# Fitting an antibody to YjbR, mutation by mutation

The surface at issue on YjbR, a protein from Actinomycetes, is built from several beta strands, neighboring loops and a stretch of helix. It presents a mix of aromatic, polar and charged side chains to the binder, an antibody Fv with one heavy and one light chain.

Target sequence: MATSAHVRTIALGLPETEERTTWNQPTFRVQGKIFCWLTEDGAAAGVKVNKAERTELIAADPEKFFHTEHDTRYNVVQIRLDRIDQDELAELVRDAWQATAPARLRSSLEQ

Starting design: VH: EVQLLESGGGLVQPGGSLRLSCAASGLTLSSSPMTWVRQAPGKGLEWVSGISVSGGNTYYADSVKGRFTISRDNSKNTLYLQMNSLRAEDTAVYYCAKLGFIDFAGNYWGQGTLVTVSS VL: DIQMTQSPSSLSASVGDRVTITCRSSQGIYDYLAWYQQKPEKAPQSLIYAADKLNSGVPSRFSGSGSGTDFTLTISNLQPEDFATYYCQQLADALGTFGGGTKVEIK

Computed backbone of the complex, before any changes:
């Protein structure tokens, strides 16, 4: 079971990642681009993920993964934090960072 | 089908008050921040006010601070704008809009409600 | 506050023309920029989000480009239904500032 504190710890541990609050929601950014964010109540996190992978994640575990009608137009999925373990959460947050970060930074993390 | 519908506009004297409503159907407002945008006759779009998902943070253009109050009632799926101390320069069509902030807006807009402030 | 300078304020063009509209922000906004089309007496309609991504149903003759402070909307092969007013909006903060608009008129 994960929490918003786990999301923050994972994201801020990634290279050149900063936290910036927008619309009262924490966002995590690499070179200003959002790859992860927390809902106002801290019960869910959103991460960047391509639409095909979003479909697969939701189909595999709709109790854990979802999207809002707003999200259908974007490459994101939401995660219910009380339904995911910390290792799986970390993998998804790192993958979102990888999809967003410049190539130079991605090489350093792959190691 | 997604629809945003503004209401509450009309003719009011300077110094008067109006309350605008924006009712949503086909979508849930509680998942996104909301804004009010206005357009004076023959003029461009002007951002007026915004409100966070929970209603805990509100934002106002300098031209309306202290006079306008944005609020939301997520149980009624409705956004409000209370307009007090109205002035002639507040005359405009008022639109509500639903915004995204993560990958940028594919906005939903209402059709607008006209507010006319005139003696 | 983030200020948006949009140019030109108006232009005249013919069907089939290629037109270019620009927006400049007073500070960096990354790709947090949207473009809208508005026809007389209608609500604005979303064209472009994230500076360069087309909304669903928008013809491919519309394209957006830019990042940081300088942004461009291009309409290739202008059609009769494209004569309208176009606005940019920054979405980098909660204040959502608009550009002044560009009216595209038939020559």

All structures and binding effects described here come from computation, and none has been measured. Residues are numbered sequentially along each chain, without a standard antibody scheme. Each candidate is built on the running best, which at first is the starting design, and compared with it.

## 1. Light-chain N55D/A94V

Light-chain N55 lies in CDR-L2 and A94 in CDR-L3. The starting design has no reliably modelled binding position, so neither has contacts to report. For the N55D/A94V variant, predicted affinity for the target rises, and it becomes the running best.

D55 forms a salt bridge with target R73, while V94 rests against target W23. Both pairings make chemical sense: an acid meets a base, and a larger hydrophobic group meets an indole ring. This candidate alone cannot say which matters more.

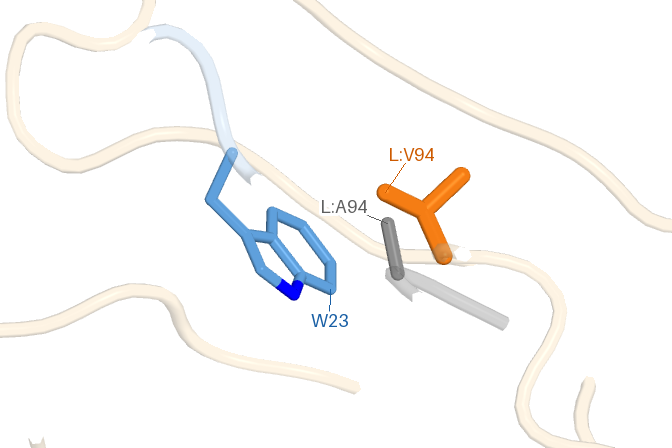
Light-chain A94V beside target W23, with the old side chain in gray, the new one in orange and the target in blue. These views use one predicted model apiece and draw its polar contacts as dashes; the description keeps to bonds found in a majority of the models.

## 2. Light-chain Y30W

Light-chain Y30, in CDR-L1, lies against the target loop residues Q31 and G32. After Y30W, predicted affinity is about the same, so the tyrosine stays.

The tryptophan keeps the G32 contact and hydrogen-bonds to the backbone of Q31, but light-chain Y32 loses its own packing against G32. The gain and loss may cancel.

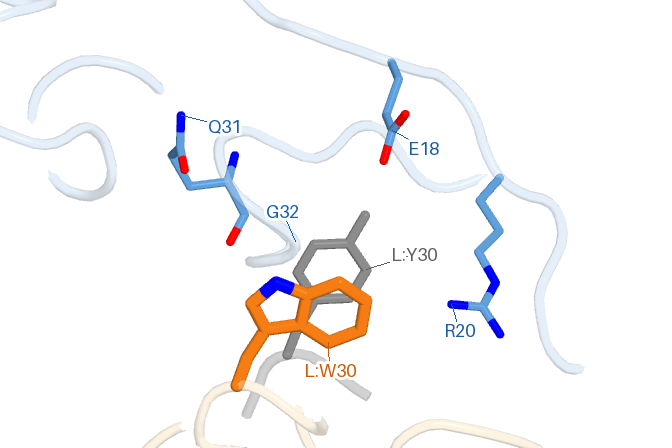
Light-chain Y30W with target E18, R20, Q31 and G32.

## 3. Heavy-chain D103E

Heavy-chain D103, in CDR-H3, sits against target Y74. In the running best, D103E appears unfavorable to predicted binding, and it is dropped.

The glutamate has the same charge and still touches Y74, so the contacts do not explain the loss. Its extra methylene may place the carboxylate less comfortably.

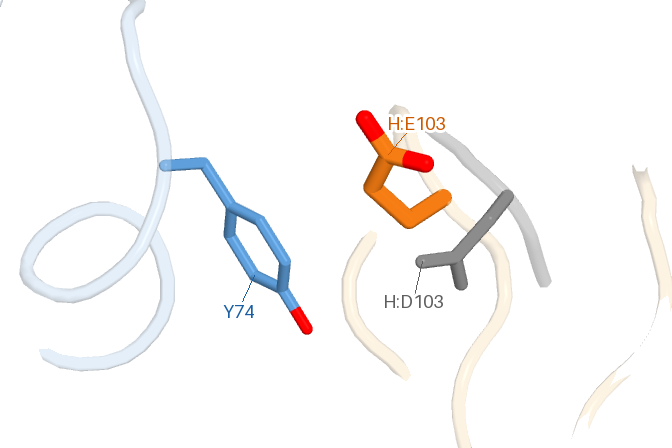
Heavy-chain D103E with target Y74.

## 4. Heavy-chain S31D

Heavy-chain S31, in CDR-H1, only grazes target H70. Incorporating S31D is predicted to leave affinity essentially unaltered, and the serine remains.

The aspartate contacts and hydrogen-bonds to target T68. Elsewhere, heavy-chain N107 meets target R73, and light-chain Y32 slips off target G32. A new hydrogen bond may be worth little when it replaces one the side chain could make with water.

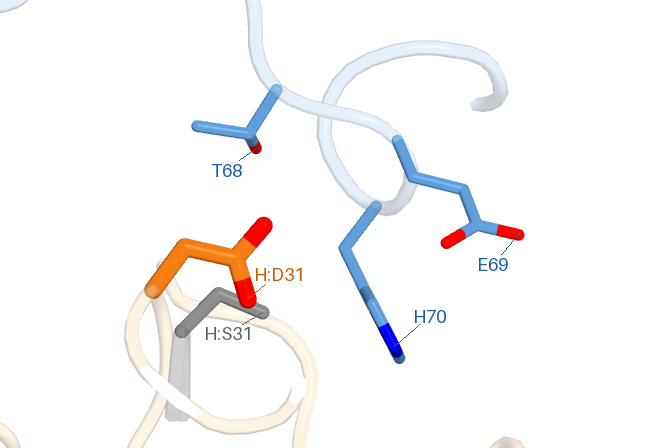
Heavy-chain S31D with target T68, E69 and H70.

## 5. Heavy-chain S31E

The same serine, with its faint contact to target H70, now becomes the longer acid. The binder bearing S31E performs much like the running best in the predictions and is not adopted.

The glutamate leans on target T68 without a hydrogen bond, and light-chain Y32 again loses its packing on target G32. Neither acid seems to offer this position anything over serine.

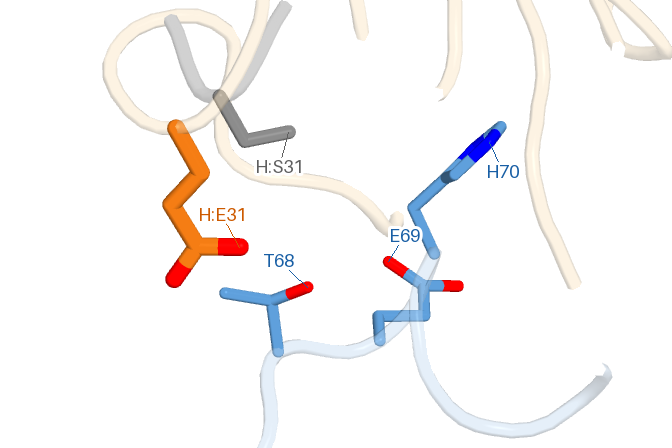
Heavy-chain S31E with target T68, E69 and H70.

## 6. Light-chain D55N

This mutation restores the original asparagine in place of light-chain D55, the salt-bridge partner of target R73. For the D55N variant, predicted affinity stays level, and the running best keeps D55.

The asparagine hydrogen-bonds to R73, which also gains a salt bridge with heavy-chain D103. The backbone of heavy-chain T28 adds a hydrogen bond to target E69. Because this candidate differs from the start only by light-chain A94V, the valine appears to account for the first candidate's gain.

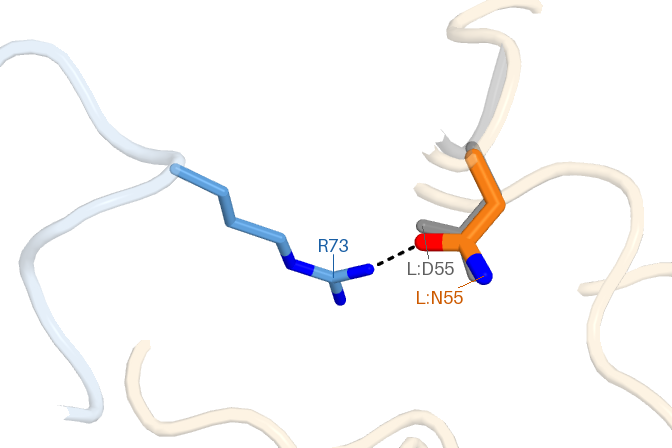
Light-chain D55N with target R73.

## 7. Light-chain D93N

Light-chain D93, in CDR-L3, makes no lasting contact with the target. After D93N, computed affinity is much the same, and the mutation is set aside.

The asparagine finds no partner either. Although it is next door to V94, this side chain seems to contribute little, charged or neutral.

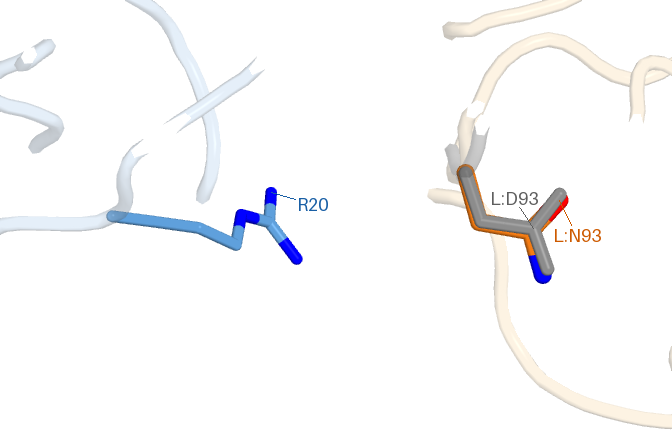
Light-chain D93N with target R20.

## 8. Light-chain S56T

Light-chain S56, in CDR-L2, just brushes target R73. It seems that S56T is inconsequential for predicted binding, so the serine is retained.

The threonine's contact is equally faint. R73 gains a salt bridge with heavy-chain D103 and a hydrogen bond from its backbone to light-chain Y49. Since these bring no benefit, R73 may simply have several comparable ways to sit.

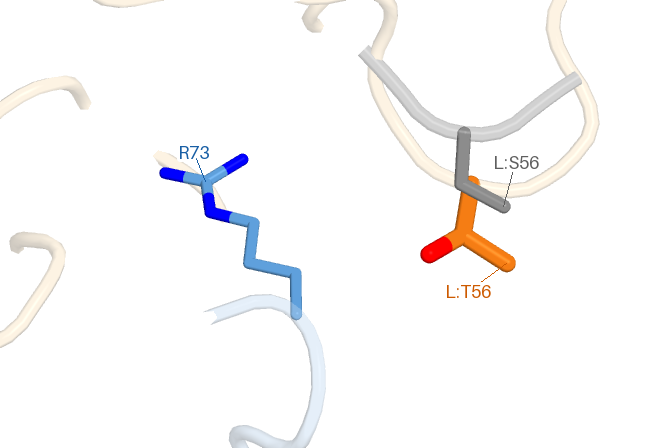
Light-chain S56T with target R73.

## 9. Heavy-chain G26K

Heavy-chain G26, in CDR-H1, is at the very edge of contact with target E69. Incorporating G26K is not expected to alter affinity appreciably, and the glycine stays.

The lysine settles on no target residue, despite the nearby acid. In the heavy chain, K98 gains a hydrogen bond to target H70, while D103 and N107 make polar contacts with target R73, all without net benefit. Placing a charge near its opposite does not ensure that they pair.

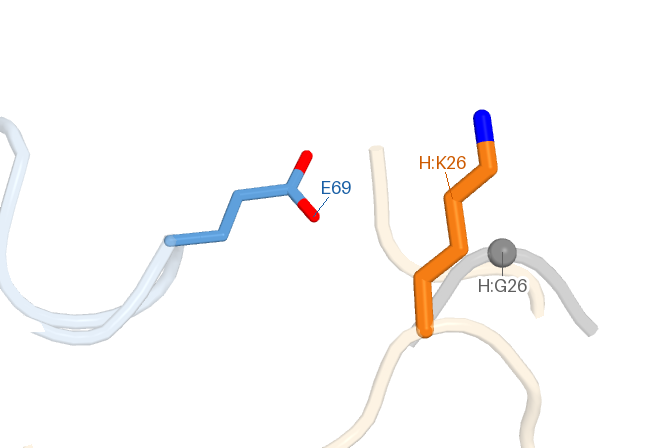
Heavy-chain G26K with target E69, the old binder laid onto the new pose.

## 10. Heavy-chain Y59K

Heavy-chain Y59, in CDR-H2, is among the residues pressed against target W23. The binder bearing Y59K is predicted to perform like the running best, which is left unchanged.

The lysine still lies against W23, plausibly through its hydrocarbon stem. Heavy-chain W47 and S52 close in on that ring as T35 leaves it, and heavy-chain K98 hydrogen-bonds to target H70. W23 remains covered, which may be why the aromatic ring at 59 is dispensable.

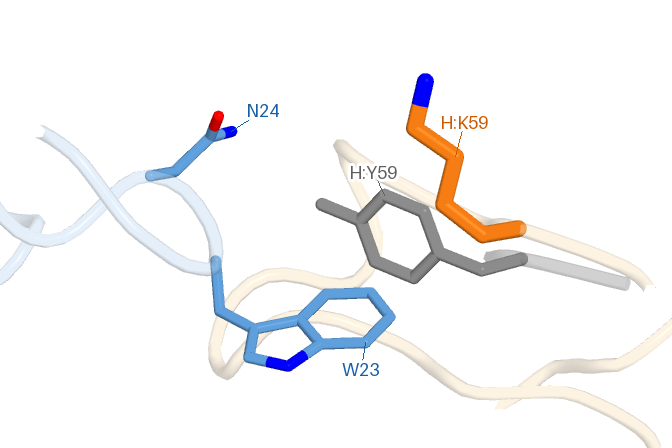
Heavy-chain Y59K with target W23 and N24.

## 11. Light-chain Y30F

This mutation removes the hydroxyl from light-chain Y30, which rests on target Q31 and G32. For the Y30F variant, modelled affinity holds level, and it is not carried forward.

The phenylalanine keeps both contacts, and heavy-chain K98 again hydrogen-bonds to target H70. The hydroxyl appears unnecessary.

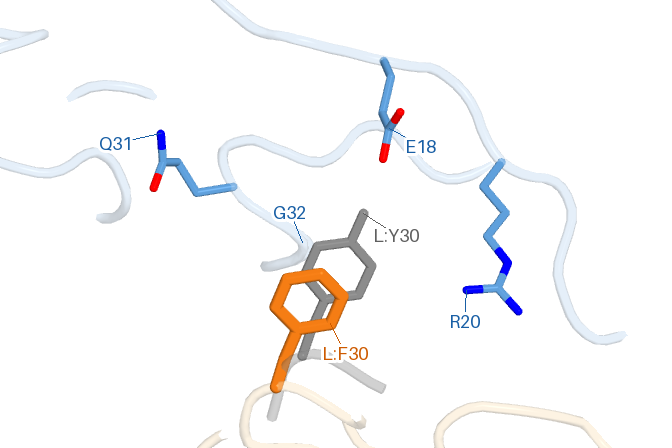
Light-chain Y30F with target E18, R20, Q31 and G32.

## 12. Heavy-chain S52K

Heavy-chain S52, in CDR-H2, lightly touches target W23 and E40. After S52K, predicted affinity is far lower, and the mutation is discarded.

The variant has no dependable binding position, so its contacts cannot be read. A lysine could in principle pair with E40, but it is much longer than serine and probably cannot fit beside W23.

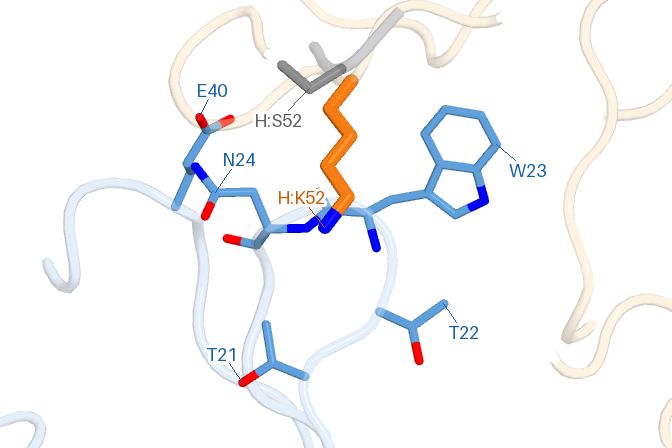
Heavy-chain S52K laid onto the earlier design's pose, with target T21, T22, W23, N24 and E40.

## 13. Heavy-chain T35D/F101M

Heavy-chain T35, in CDR-H1, contacts target W23, and heavy-chain F101, in CDR-H3, contacts target W37. Together, T35D/F101M appear highly unfavorable to predicted binding, and neither is kept.

No trustworthy complex emerges. The aspartate may bury a charge against one tryptophan, while the methionine takes a flat ring away from the other. Either could be costly, and their effects cannot be separated here.

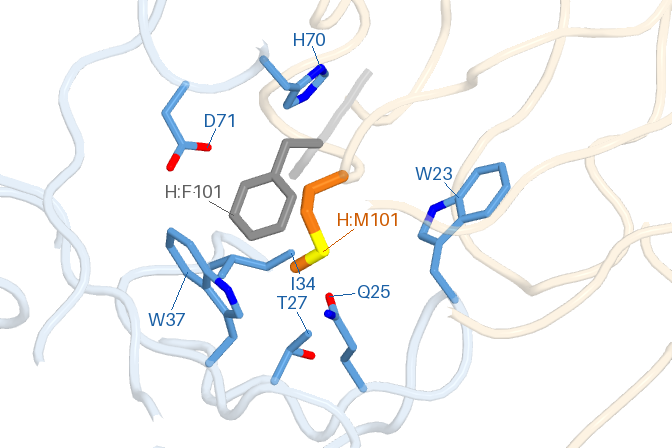
Heavy-chain F101M with target W23, Q25, T27, I34, W37, H70 and D71.

## 14. Light-chain Y30M

Here a flexible methionine replaces the light-chain Y30 ring that covers target Q31 and G32. Incorporating Y30M is predicted to reduce affinity, so the tyrosine remains.

The variant cannot be placed on the target with confidence, leaving no contacts to explain the decline. The cause could lie in the CDR-L1 loop as well as at the interface.

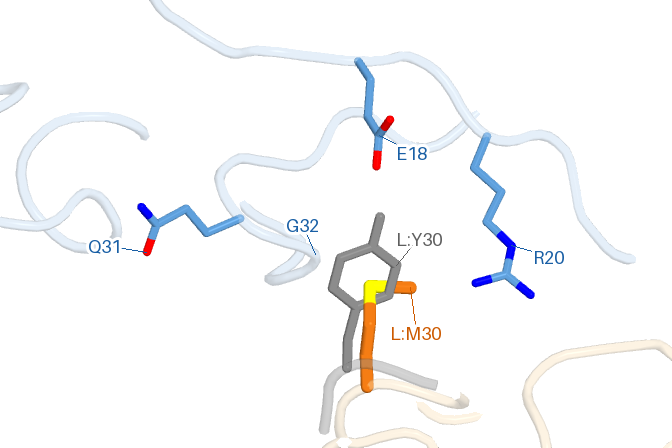
Light-chain Y30M with target E18, R20, Q31 and G32.

## 15. Light-chain Y30T

Light-chain Y30, still against target Q31 and G32, is now exchanged for a small, branched residue. The binder bearing Y30T roughly matches the running best in predicted affinity and is not taken up.

The threonine hardly reaches either residue. Light-chain Y32 loses its packing on G32, while heavy-chain D103 gains a salt bridge with target R73. Position 30 apparently does not need a ring, so the loss of one cannot by itself explain the methionine result.

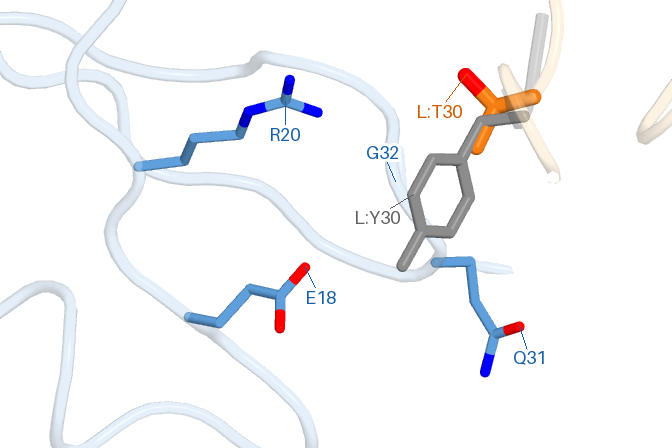
Light-chain Y30T with target E18, R20, Q31 and G32.

## 16. Heavy-chain K98R

Heavy-chain K98, at the base of CDR-H3, makes only a glancing contact with target H70. For the K98R variant, predicted affinity rises sharply, and it becomes the running best.

The arginine forms a salt bridge with target E69, and heavy-chain F101 gains contact with target T27. The net charge is unchanged, so geometry is the likely cause: arginine reaches slightly farther, and its flat guanidinium group suits a carboxylate. The benefit apparently outweighs any repulsion from target R73, which lies close by.

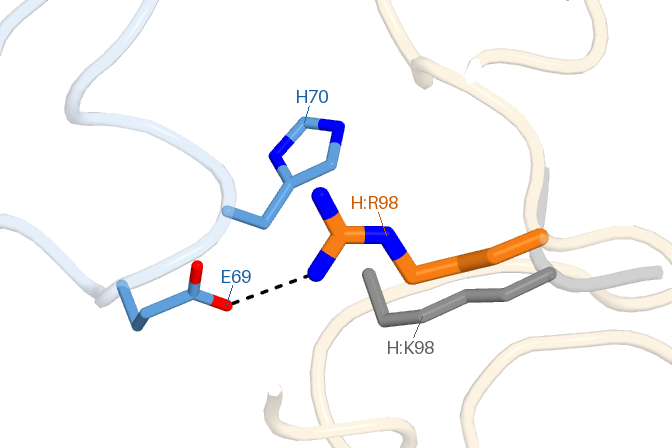
Heavy-chain K98R with target E69 and H70.

## 17. Heavy-chain N57A

Heavy-chain N57, in CDR-H2, both touches and hydrogen-bonds to target N24. After N57A, predicted affinity is higher, and the mutation joins the running best.

The alanine gives up the hydrogen bond but stays against N24. Heavy-chain S52 and the backbone of V53 now hydrogen-bond to target E40, and heavy-chain F101 gains contact with target T22. The smaller side chain may let CDR-H2 settle more closely, trading one bond for a better overall fit.

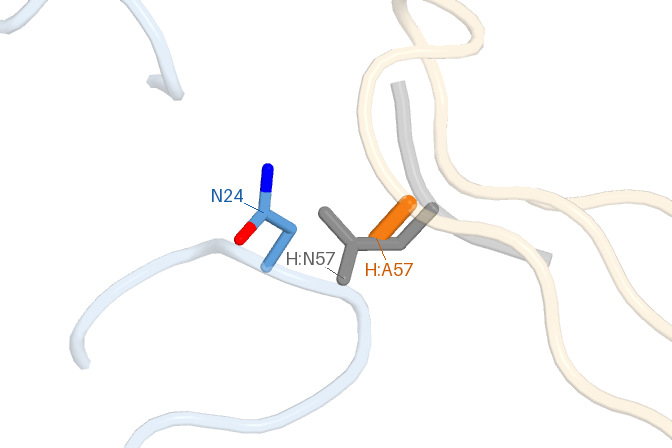
Heavy-chain N57A with target N24.

## What YjbR wants from a binder

The best design overall combines light-chain N55D/A94V with heavy-chain N57A/K98R. It is predicted to bind far better than the start, with a confidently modelled interface.

Final design: VH: EVQLLESGGGLVQPGGSLRLSCAASGLTLSSSPMTWVRQAPGKGLEWVSGISVSGGATYYADSVKGRFTISRDNSKNTLYLQMNSLRAEDTAVYYCARLGFIDFAGNYWGQGTLVTVSS VL: DIQMTQSPSSLSASVGDRVTITCRSSQGIYDYLAWYQQKPEKAPQSLIYAADKLDSGVPSRFSGSGSGTDFTLTISNLQPEDFATYYCQQLADVLGTFGGGTKVEIK

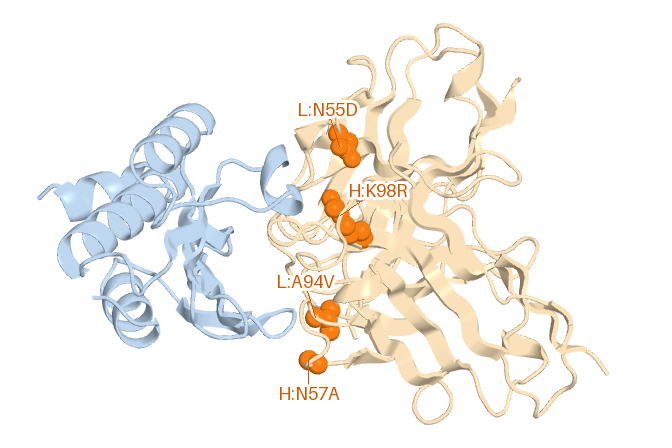
The final complex, with the target in pale blue, the binder in pale orange and side chains that differ from the start as orange spheres.

The predictions favor a largely hydrophobic enclosure for target W23, supplied by light-chain V94 and heavy-chain P33, T35, Y59, L99, F101 and F104. Valine is preferred to alanine at light-chain 94, while heavy-chain 59 tolerates lysine. CDR-H3 extends this nonpolar surface, with F101 and I102 against target W37, and I102 also against target Y74 and V76.

Around that core, the predictions favor polar groups of the right shape: arginine at heavy-chain 98 for target E69, and aspartate over glutamate at heavy-chain 103 beside target Y74. In CDR-H2 they favor small residues, with A57 against target N24, and S52, S54 and the loop backbone hydrogen-bonding to target E40.

They disfavor lysine at heavy-chain 52, the heavy-chain T35D/F101M pair and methionine at light-chain 30. The mutations tried at heavy-chain 26 and 31 and light-chain 56 and 93 make little predicted difference, as does the choice between aspartate and asparagine at light-chain 55.